Researcher: The target is the reductase component of 4-hydroxyphenylacetate 3-monooxygenase from Micrococcales: MTTPEPDPPVSEEARDEFRATMSRLASGVCVVAVRERHQDLAMTATSLVSVSLDPPTVLFTVHSDARLREAVEPGSRWAVSILGSGALAAADWLATPGRPAFDQLATVAHHRGDLSGAAILDDASAWLECETQWIRPAATHDVVVGRVLASARVPGSGGAVLHFHGRMTTIP

The starting design is a 74-residue minibinder: MTLDEIRKKIMTNRGVPFQLWYDEDGELFILIPEENVPKLNFSDFDITLITKPETKNDFGRIMRLVTYKLKRKQ

Computed backbone of the complex, before any changes:
């Protein structure tokens, strides 16, 4: 007779295996930015998905406790920078917790999106400006669905930041 | 000094990320990846290490961040 399976520390080991599994899915990297009360908030994300072309619709996920989550309520406008190869250091930095809540982009070159007022990184290869339609909780995160108000490729910008195998890297 | 003025004094390499702030008592701090500390110019400041944690960022990369308190010389 076997003993009942103990309540394992599965959450950590299972989380590590799940993270490793998902790391095999090569992903582009973007930065989601919002301007709130004279401050730029930004985070690195690999969860951007094209939901619909008609009308143009995207989603991304954000931790429910993140400062940015509070800034993207329905009707809020934000920008997405799809990162070109020059943006690797910014991607790592903006993916790091514990940063002060203010002046987050002071050392990251950017300009203002015309429709959102949000930061678009100068090293983006393409960008979107979006307005939150709705949000749904999913475990520790919220799924934010946005209507795309404007988007463009950046002429002359090339390459990408990729996340693969637990690493961020660039391609030309 | 404004934070912009301090950034201009310490920057020597574009694209090196860090953040500066004043606390409630007016003390000046910098948060920066440890490997980037030698890339900044601190010649006008005395720096005091406050914390040096290892932090996993959202993608599992180990980030060694340092916080220094900066005090203007003289």
């Amino acid at each position: 007779m076997t003993t009942p399976e103990p309540d394992p520390p599965v959450s950590e080991e299972a989380r590590d295996e799940f993270r490793a599994t998902m790391s095999r899915l090569a992903s582009g990297v973007c930065v989601v930015a919002v301007r709130e009360r004279h401050q730029d908030l930004a985070m690195t994300a690999t969860s951007l998905v094209s939901v619909s072309l008609d009308p143009p619709t995207v989603l991304f996920t954000v931790h429910s406790d993140a400062r940015l989550r509070e800034a993207v309520e329905p009707g809020s406008r934000w920008a997405v920078s799809i990162l070109g190869s020059g943006a690797l250091a910014a991607a790592d930095w903006l993916a790091t917790p514990g940063r002060p809540a203010f002046d987050q982009l002071a050392t990251v070159a950017h300009h203002r999106g015309d429709l959102s007022g949000a930061a678009i990184l100068d090293d983006a290869s393409a960008w979107l400006e979006c307005e939150t339609q709705w949000i749904r909780p999913a475990a520790t995160h919220d799924v934010v669905v946005g209507r795309v108000l404007a988007s463009a490729r950046v002429p002359g910008s090339g390459g990408a930041v990729l996340h693969f195998h637990g690493r961020m890297t660039t391609i030309p | 000094m404004t934070l912009d003025e301090i950034r201009k004094k310490i920057m020597t390499n574009r694209g090196v990320p860090f953040q500066l702030w004043y606390d409630e008592d007016g003390e000046l701090f910098i948060l920066i990846p440890e490997e980037n500390v030698p890339k900044l110019n601190f010649s006008d400041f005395d720096i005091t290490l406050i914390t040096k944690p290892e932090t996993k960022n959202d993608f599992g990369r180990i980030m060694r961040l340092v916080t220094y308190k900066l005090k203007r010389k003289q």

Where does it sit?

Modeller: Mainly along the target's helix and loop from Ala89 to Thr107, with one binder loop reaching toward target Thr44, Ala45, Thr46, His163 and Met168. Every structure and binding effect here is a computational prediction, not a measurement. Each round is compared with the baseline, the best design so far, and all replacements are in the binder.

Researcher: Is predicted binding lower or higher after Phe18Tyr?

Modeller: Neither; it is essentially the same, so Phe18 stays. Either ring at this loop position rests against target Thr107, and the backbone hydrogen bond to that residue persists. The added hydroxyl gains no partner, while binder Leu31 loses contact with target Arg99.

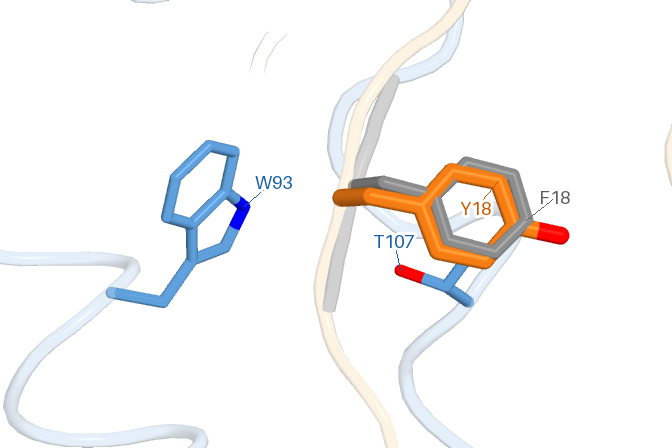
Phe18Tyr beside target Trp93 and Thr107, with the old side chain gray, the new one orange and target residues blue. Only one of the repeated predictions is pictured each time, with dashes for its possible hydrogen bonds; some don't hold up in repeat predictions, and the text doesn't count them.

Researcher: True or false: with Asn57Arg/Asp58Gln/Phe59Gln, predicted binding falls below the baseline.

Modeller: True, by a wide margin, and the variant cannot be placed reliably. In the baseline, which stands, binder Asn57 on strand 3 meets target Ala95 and Thr96. In the following loop, Asp58 shares a backbone hydrogen bond with target Ala95, and Phe59 nestles among target Thr44, Ala45, Thr46, Ala95, His163 and Met168. Polar glutamine may fill that pocket poorly, but the three effects are entangled.

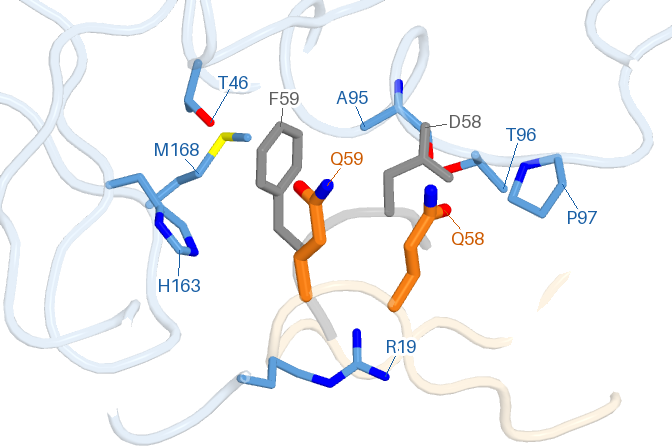
Phe59Gln and Asp58Gln, laid onto the earlier pose, near target Thr46, Ala95, His163 and Met168.

Researcher: After Asn57Arg alone, how well is the design expected to bind?

Modeller: Probably less well than before, with no dependable pose, so Asn57 stays. A long, charged arginine may not fit where the compact amide lies against target Ala95 and Thr96. The setback is smaller than in the previous round, suggesting that one or both loop replacements add harm there.

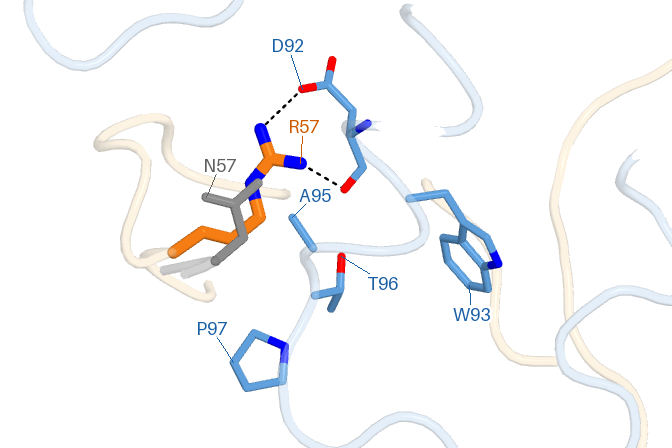
Asn57Arg with target Asp92, Trp93, Ala95, Thr96 and Pro97.

Researcher: Is modelled binding lower or higher after Pro38Asp?

Modeller: Essentially the same, and the baseline is kept. Neither residue at this position in helix 2 touches the target steadily, which may be why the added charge is tolerated. Elsewhere, binder Met63 gains contact with target Asp92.

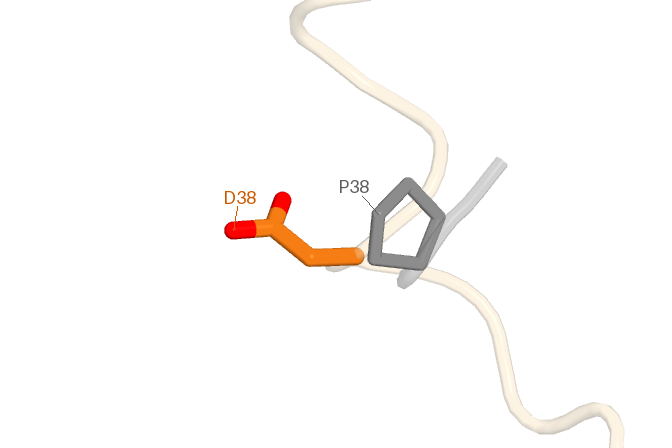
Pro38Asp, with no target residue close enough to draw.

Researcher: True or false: with Arg7Glu/Gln19Val/Leu65Phe, predicted binding drops.

Modeller: True, it drops sharply, the pose becomes uncertain, and nothing is kept. Binder Gln19 on strand 1 ordinarily fits against target Trp93, Pro100 and Gln104 and hydrogen-bonds to the backbone of Pro100 and Phe102. Valine's side chain cannot make those bonds. However, the charge also reverses at position 7 on helix 1, beside target Ala106, and position 65 on strand 4 grows bulkier beside target Trp93 and Thr96. Any of these could contribute.

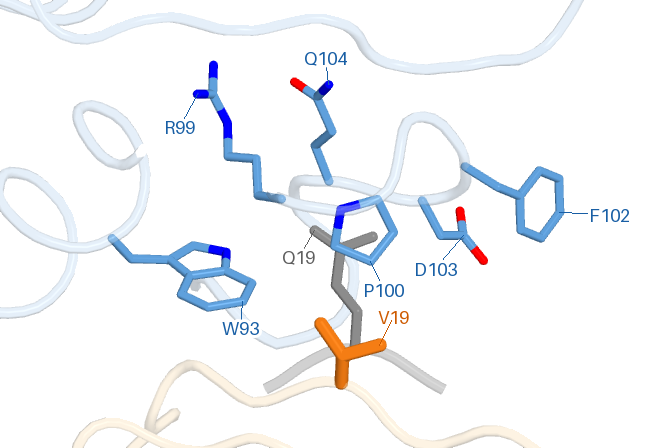
Gln19Val among target Trp93, Pro100, Phe102 and Gln104.

Researcher: After Gln19Tyr/Leu65Gln, how well is it predicted to bind?

Modeller: Probably far less well, with no trustworthy placement, so the baseline holds. Tyrosine may be too large to reproduce binder Gln19's bonds to the target backbone. Glutamine at 65 also puts a polar group where leucine grazes target Trp93 and Thr96, so the cause is not isolated.

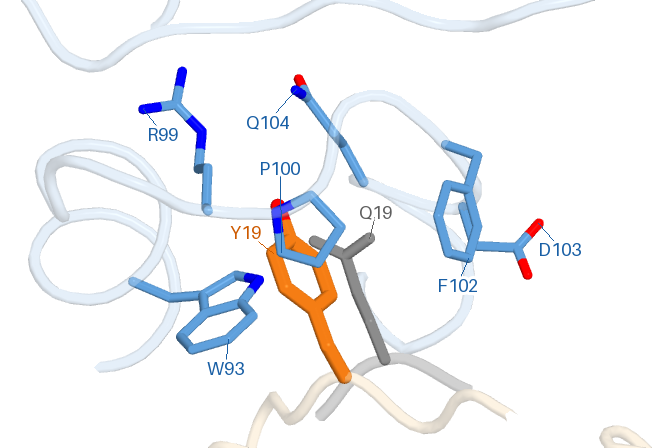
Gln19Tyr among target Trp93, Pro100, Phe102 and Gln104.

Researcher: Is computed binding lower or higher after Gly15Val/Phe59His/Met63Ser?

Modeller: Much lower, without a settled pose, and all three are dropped. Valine may strain the loop where glycine skims target Ala89. Histidine offers the pocket by target His163 and Met168 a smaller, more polar ring, and serine on strand 4 may not reach target Thr96 as methionine does. Their shares of the loss are unknown.

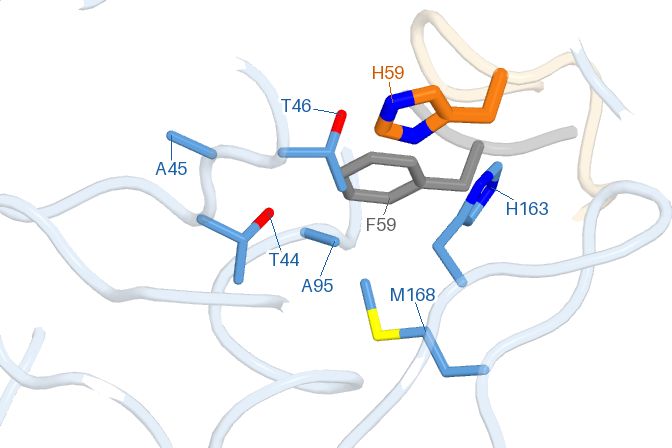
Phe59His with target Thr44, Ala45, Thr46, Ala95, His163 and Met168.

Researcher: True or false: with Leu3Ile/Gln19Asp, expected binding falls short of the baseline.

Modeller: True, far short; the placement is unreliable and neither is adopted. Binder Leu3 on helix 1 only brushes target Asp103, making position 19 the likelier cause, though unproven. Aspartate is shorter than glutamine and lacks its amide donor for backbone carbonyls.

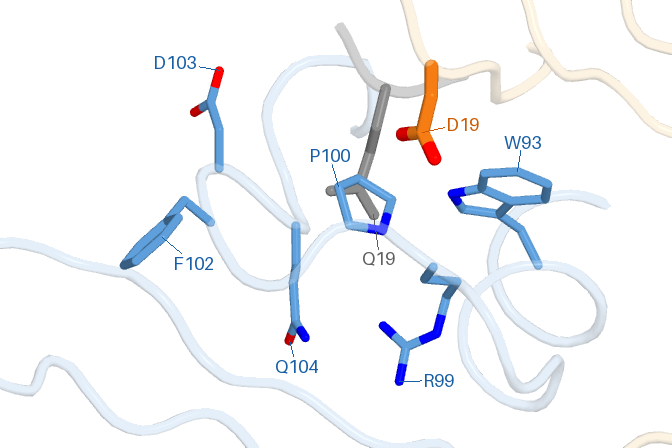
Gln19Asp among target Trp93, Pro100, Phe102 and Asp103.

Researcher: After Met63Phe, how well is it expected to bind?

Modeller: Probably better than before, and this becomes the baseline. Like methionine, phenylalanine lies against target Thr96. Nearby, binder Asn57 gains a hydrogen bond to target Asp92, and binder Leu65 settles against target Trp93. The rigid ring may help seat this part of the sheet.

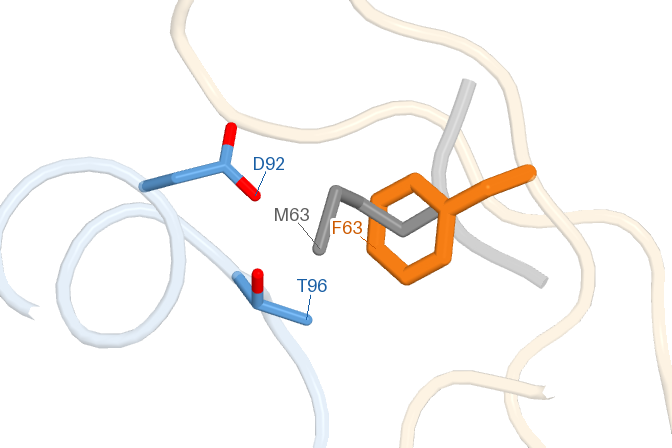
Met63Phe beside target Asp92 and Thr96.

Researcher: Is predicted binding lower or higher after Ile32Thr/Lys56Glu/Arg61Lys?

Modeller: Neither, so the baseline stays. On strand 3, binder Lys56 sits near the like charge of target Arg19, and glutamate turns that into a salt bridge. Lysine at 61 on strand 4 preserves the bridge to target Asp92, while threonine at 32 on strand 2 just reaches target Trp93. Binder Asn57's hydrogen bond shifts to the backbone of target Asp92. The contacts do not explain why the new charge pair brings no net gain.

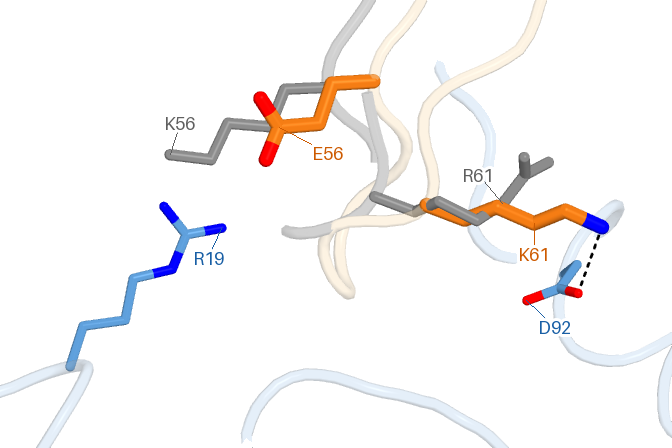
Lys56Glu and Arg61Lys with target Arg19 and Asp92.

Researcher: True or false: with Ile32Thr/Lys56Glu/Phe63Met, modelled binding weakens.

Modeller: True, it is predicted to bind less well, so Phe63 remains. Methionine touches target Asp92 and Thr96, but binder Leu65 loses its hold on target Trp93. Binder Thr32 again grazes that tryptophan, and Glu56 merely brushes target Pro97, forming no salt bridge. Losing the ring plausibly costs something here, since adding it alone helps.

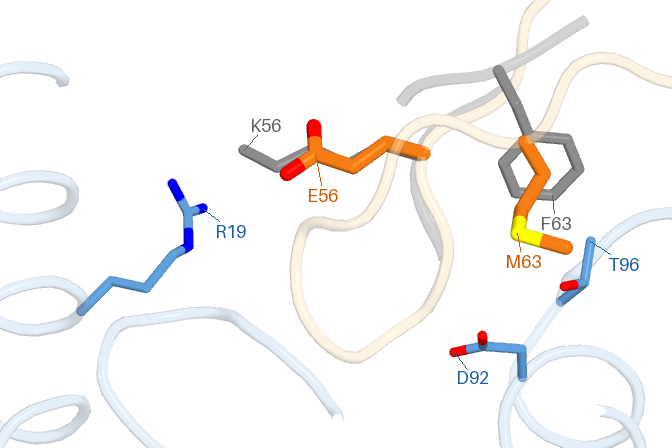
Phe63Met and Lys56Glu with target Arg19, Asp92 and Thr96.

Researcher: After Arg7Trp/Leu65Met, how well is it predicted to bind?

Modeller: Probably much less well; no clear pose emerges and both are discarded. In this baseline, binder Arg7 forms a salt bridge with target Asp103 and touches Ala106, while binder Leu65 lies against target Trp93 and Thr96. Tryptophan cannot supply that charge, which seems more disruptive than exchanging leucine for another hydrophobic residue, though both change together.

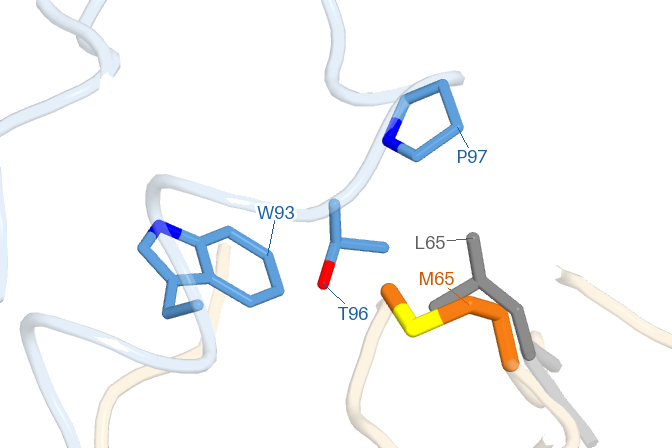
Leu65Met beside target Trp93, Thr96 and Pro97.

Researcher: Is computed binding lower or higher after Leu20Val/Arg61Lys?

Modeller: Higher, and both enter the baseline. Valine on strand 1 lightly touches target Phe102, where leucine has no steady contact, and lysine keeps the salt bridge to target Asp92. Binder Pro17 gains contact with target Val108, although binder Asn57 loses its bond to target Asp92 and binder Leu65 its packing against target Trp93. A subtle reseating may be responsible, but neither replacement can take sole credit.

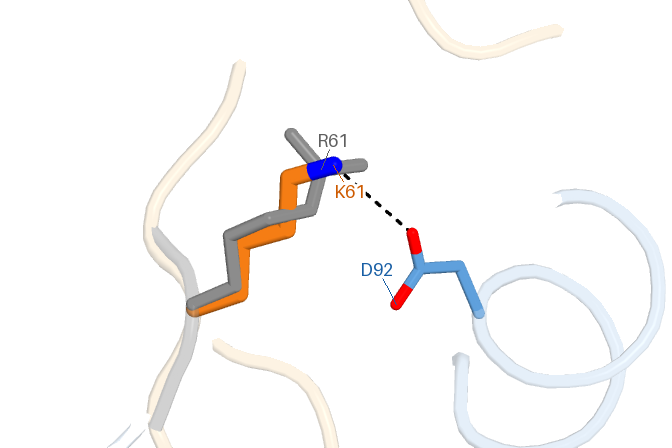
Arg61Lys beside target Asp92.

Researcher: True or false: with Pro33Val/Lys56Glu/Phe63Met, predicted binding falls below the baseline.

Modeller: False; it is predicted to bind better, and all three are carried forward. Valine keeps proline's contact with target Trp93 and may suit strand 2 better. Binder Glu56 removes a like charge near target Arg19, though it only grazes that residue and Pro97. Binder Met63 meets target Asp92 as well as Thr96.

Elsewhere, binder Gln19 gains a hydrogen bond to target Arg99 and binder Lys61 lies against target Asp92, while binder Pro17 and Thr55 lose target Val108 and Pro97, respectively. Lys56Glu/Phe63Met also appears in an earlier losing round, so the accompanying residues seem to matter.

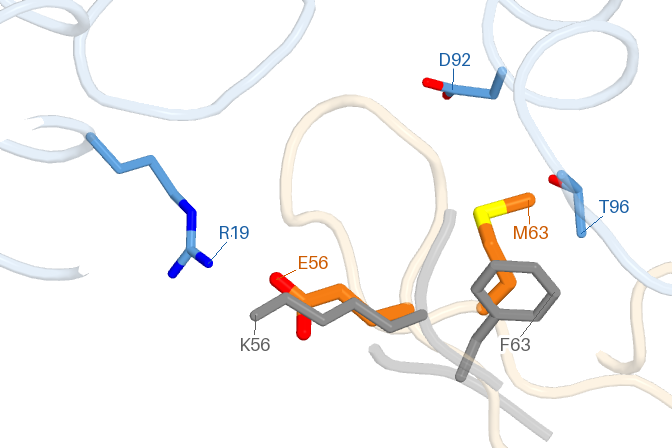
Phe63Met and Lys56Glu with target Arg19, Asp92 and Thr96.

Researcher: After Arg7Gln, how well is it expected to bind?

Modeller: Probably far less well, so Arg7 stays. Arginine lies along target Asp103, Ala106 and Thr107 and forms a salt bridge with Asp103. Glutamine retains only the Thr107 contact, and binder Gln19 loses its bond to target Arg99. This lone replacement suggests that arginine's charge, reach or both matter greatly.

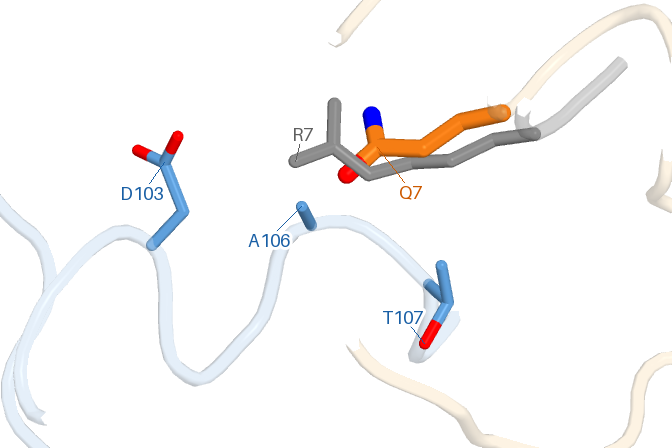
Arg7Gln with target Asp103, Ala106 and Thr107.

Researcher: Is modelled binding lower or higher after Phe18Trp/Val33Ala/Asn57Gln?

Modeller: Far lower, with the placement in doubt, so none is retained. Tryptophan adds bulk by target Thr107, alanine offers less surface to target Trp93, and glutamine lengthens the side chain beside target Ala95 and Thr96. Each might disturb the fit, and this round cannot separate them.

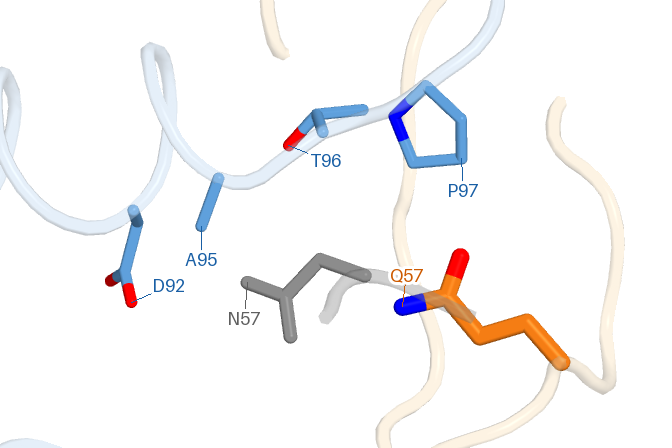
Asn57Gln, laid onto the earlier pose, with target Asp92, Ala95, Thr96 and Pro97.

Researcher: Which design comes out best overall?

Modeller: The one carrying Leu20Val/Pro33Val/Lys56Glu/Arg61Lys, with position 63 back at methionine. Its predicted binding is far better than the starting design's, and its interface is modelled with confidence.

Its sequence is: MTLDEIRKKIMTNRGVPFQVWYDEDGELFILIVEENVPKLNFSDFDITLITKPETENDFGKIMRLVTYKLKRKQ

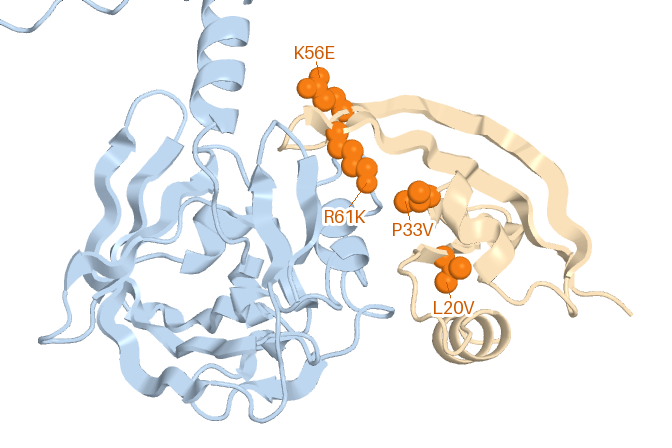
The whole final complex, with the target pale blue, the binder pale orange and side chains that differ from the start as orange spheres.

Researcher: What does this target want from a binder?

Modeller: The predictions favor arginine at binder position 7 to pair with target Asp103, and compact asparagine at 57 against target Ala95 and Thr96. Single replacements support both. They also favor binder Gln19, an amide bonding to the target's loop backbone, and Phe59, a hydrophobic ring in the pocket by target His163 and Met168, although that evidence comes from combined replacements.

Around these, the favored design keeps a positive residue at 61 for target Asp92, hydrophobic side chains against target Trp93, Thr96, Pro100 and Phe102, and backbone hydrogen bonds to target Ala95 and Thr107. Binder Val20, Val33, Glu56 and Lys61 are supported only in combination, and either phenylalanine or methionine can serve at 63, depending on the rest of the design. The predictions argue against removing the positive charge at 7, lengthening the side chain at 57, or giving up Gln19 or Phe59.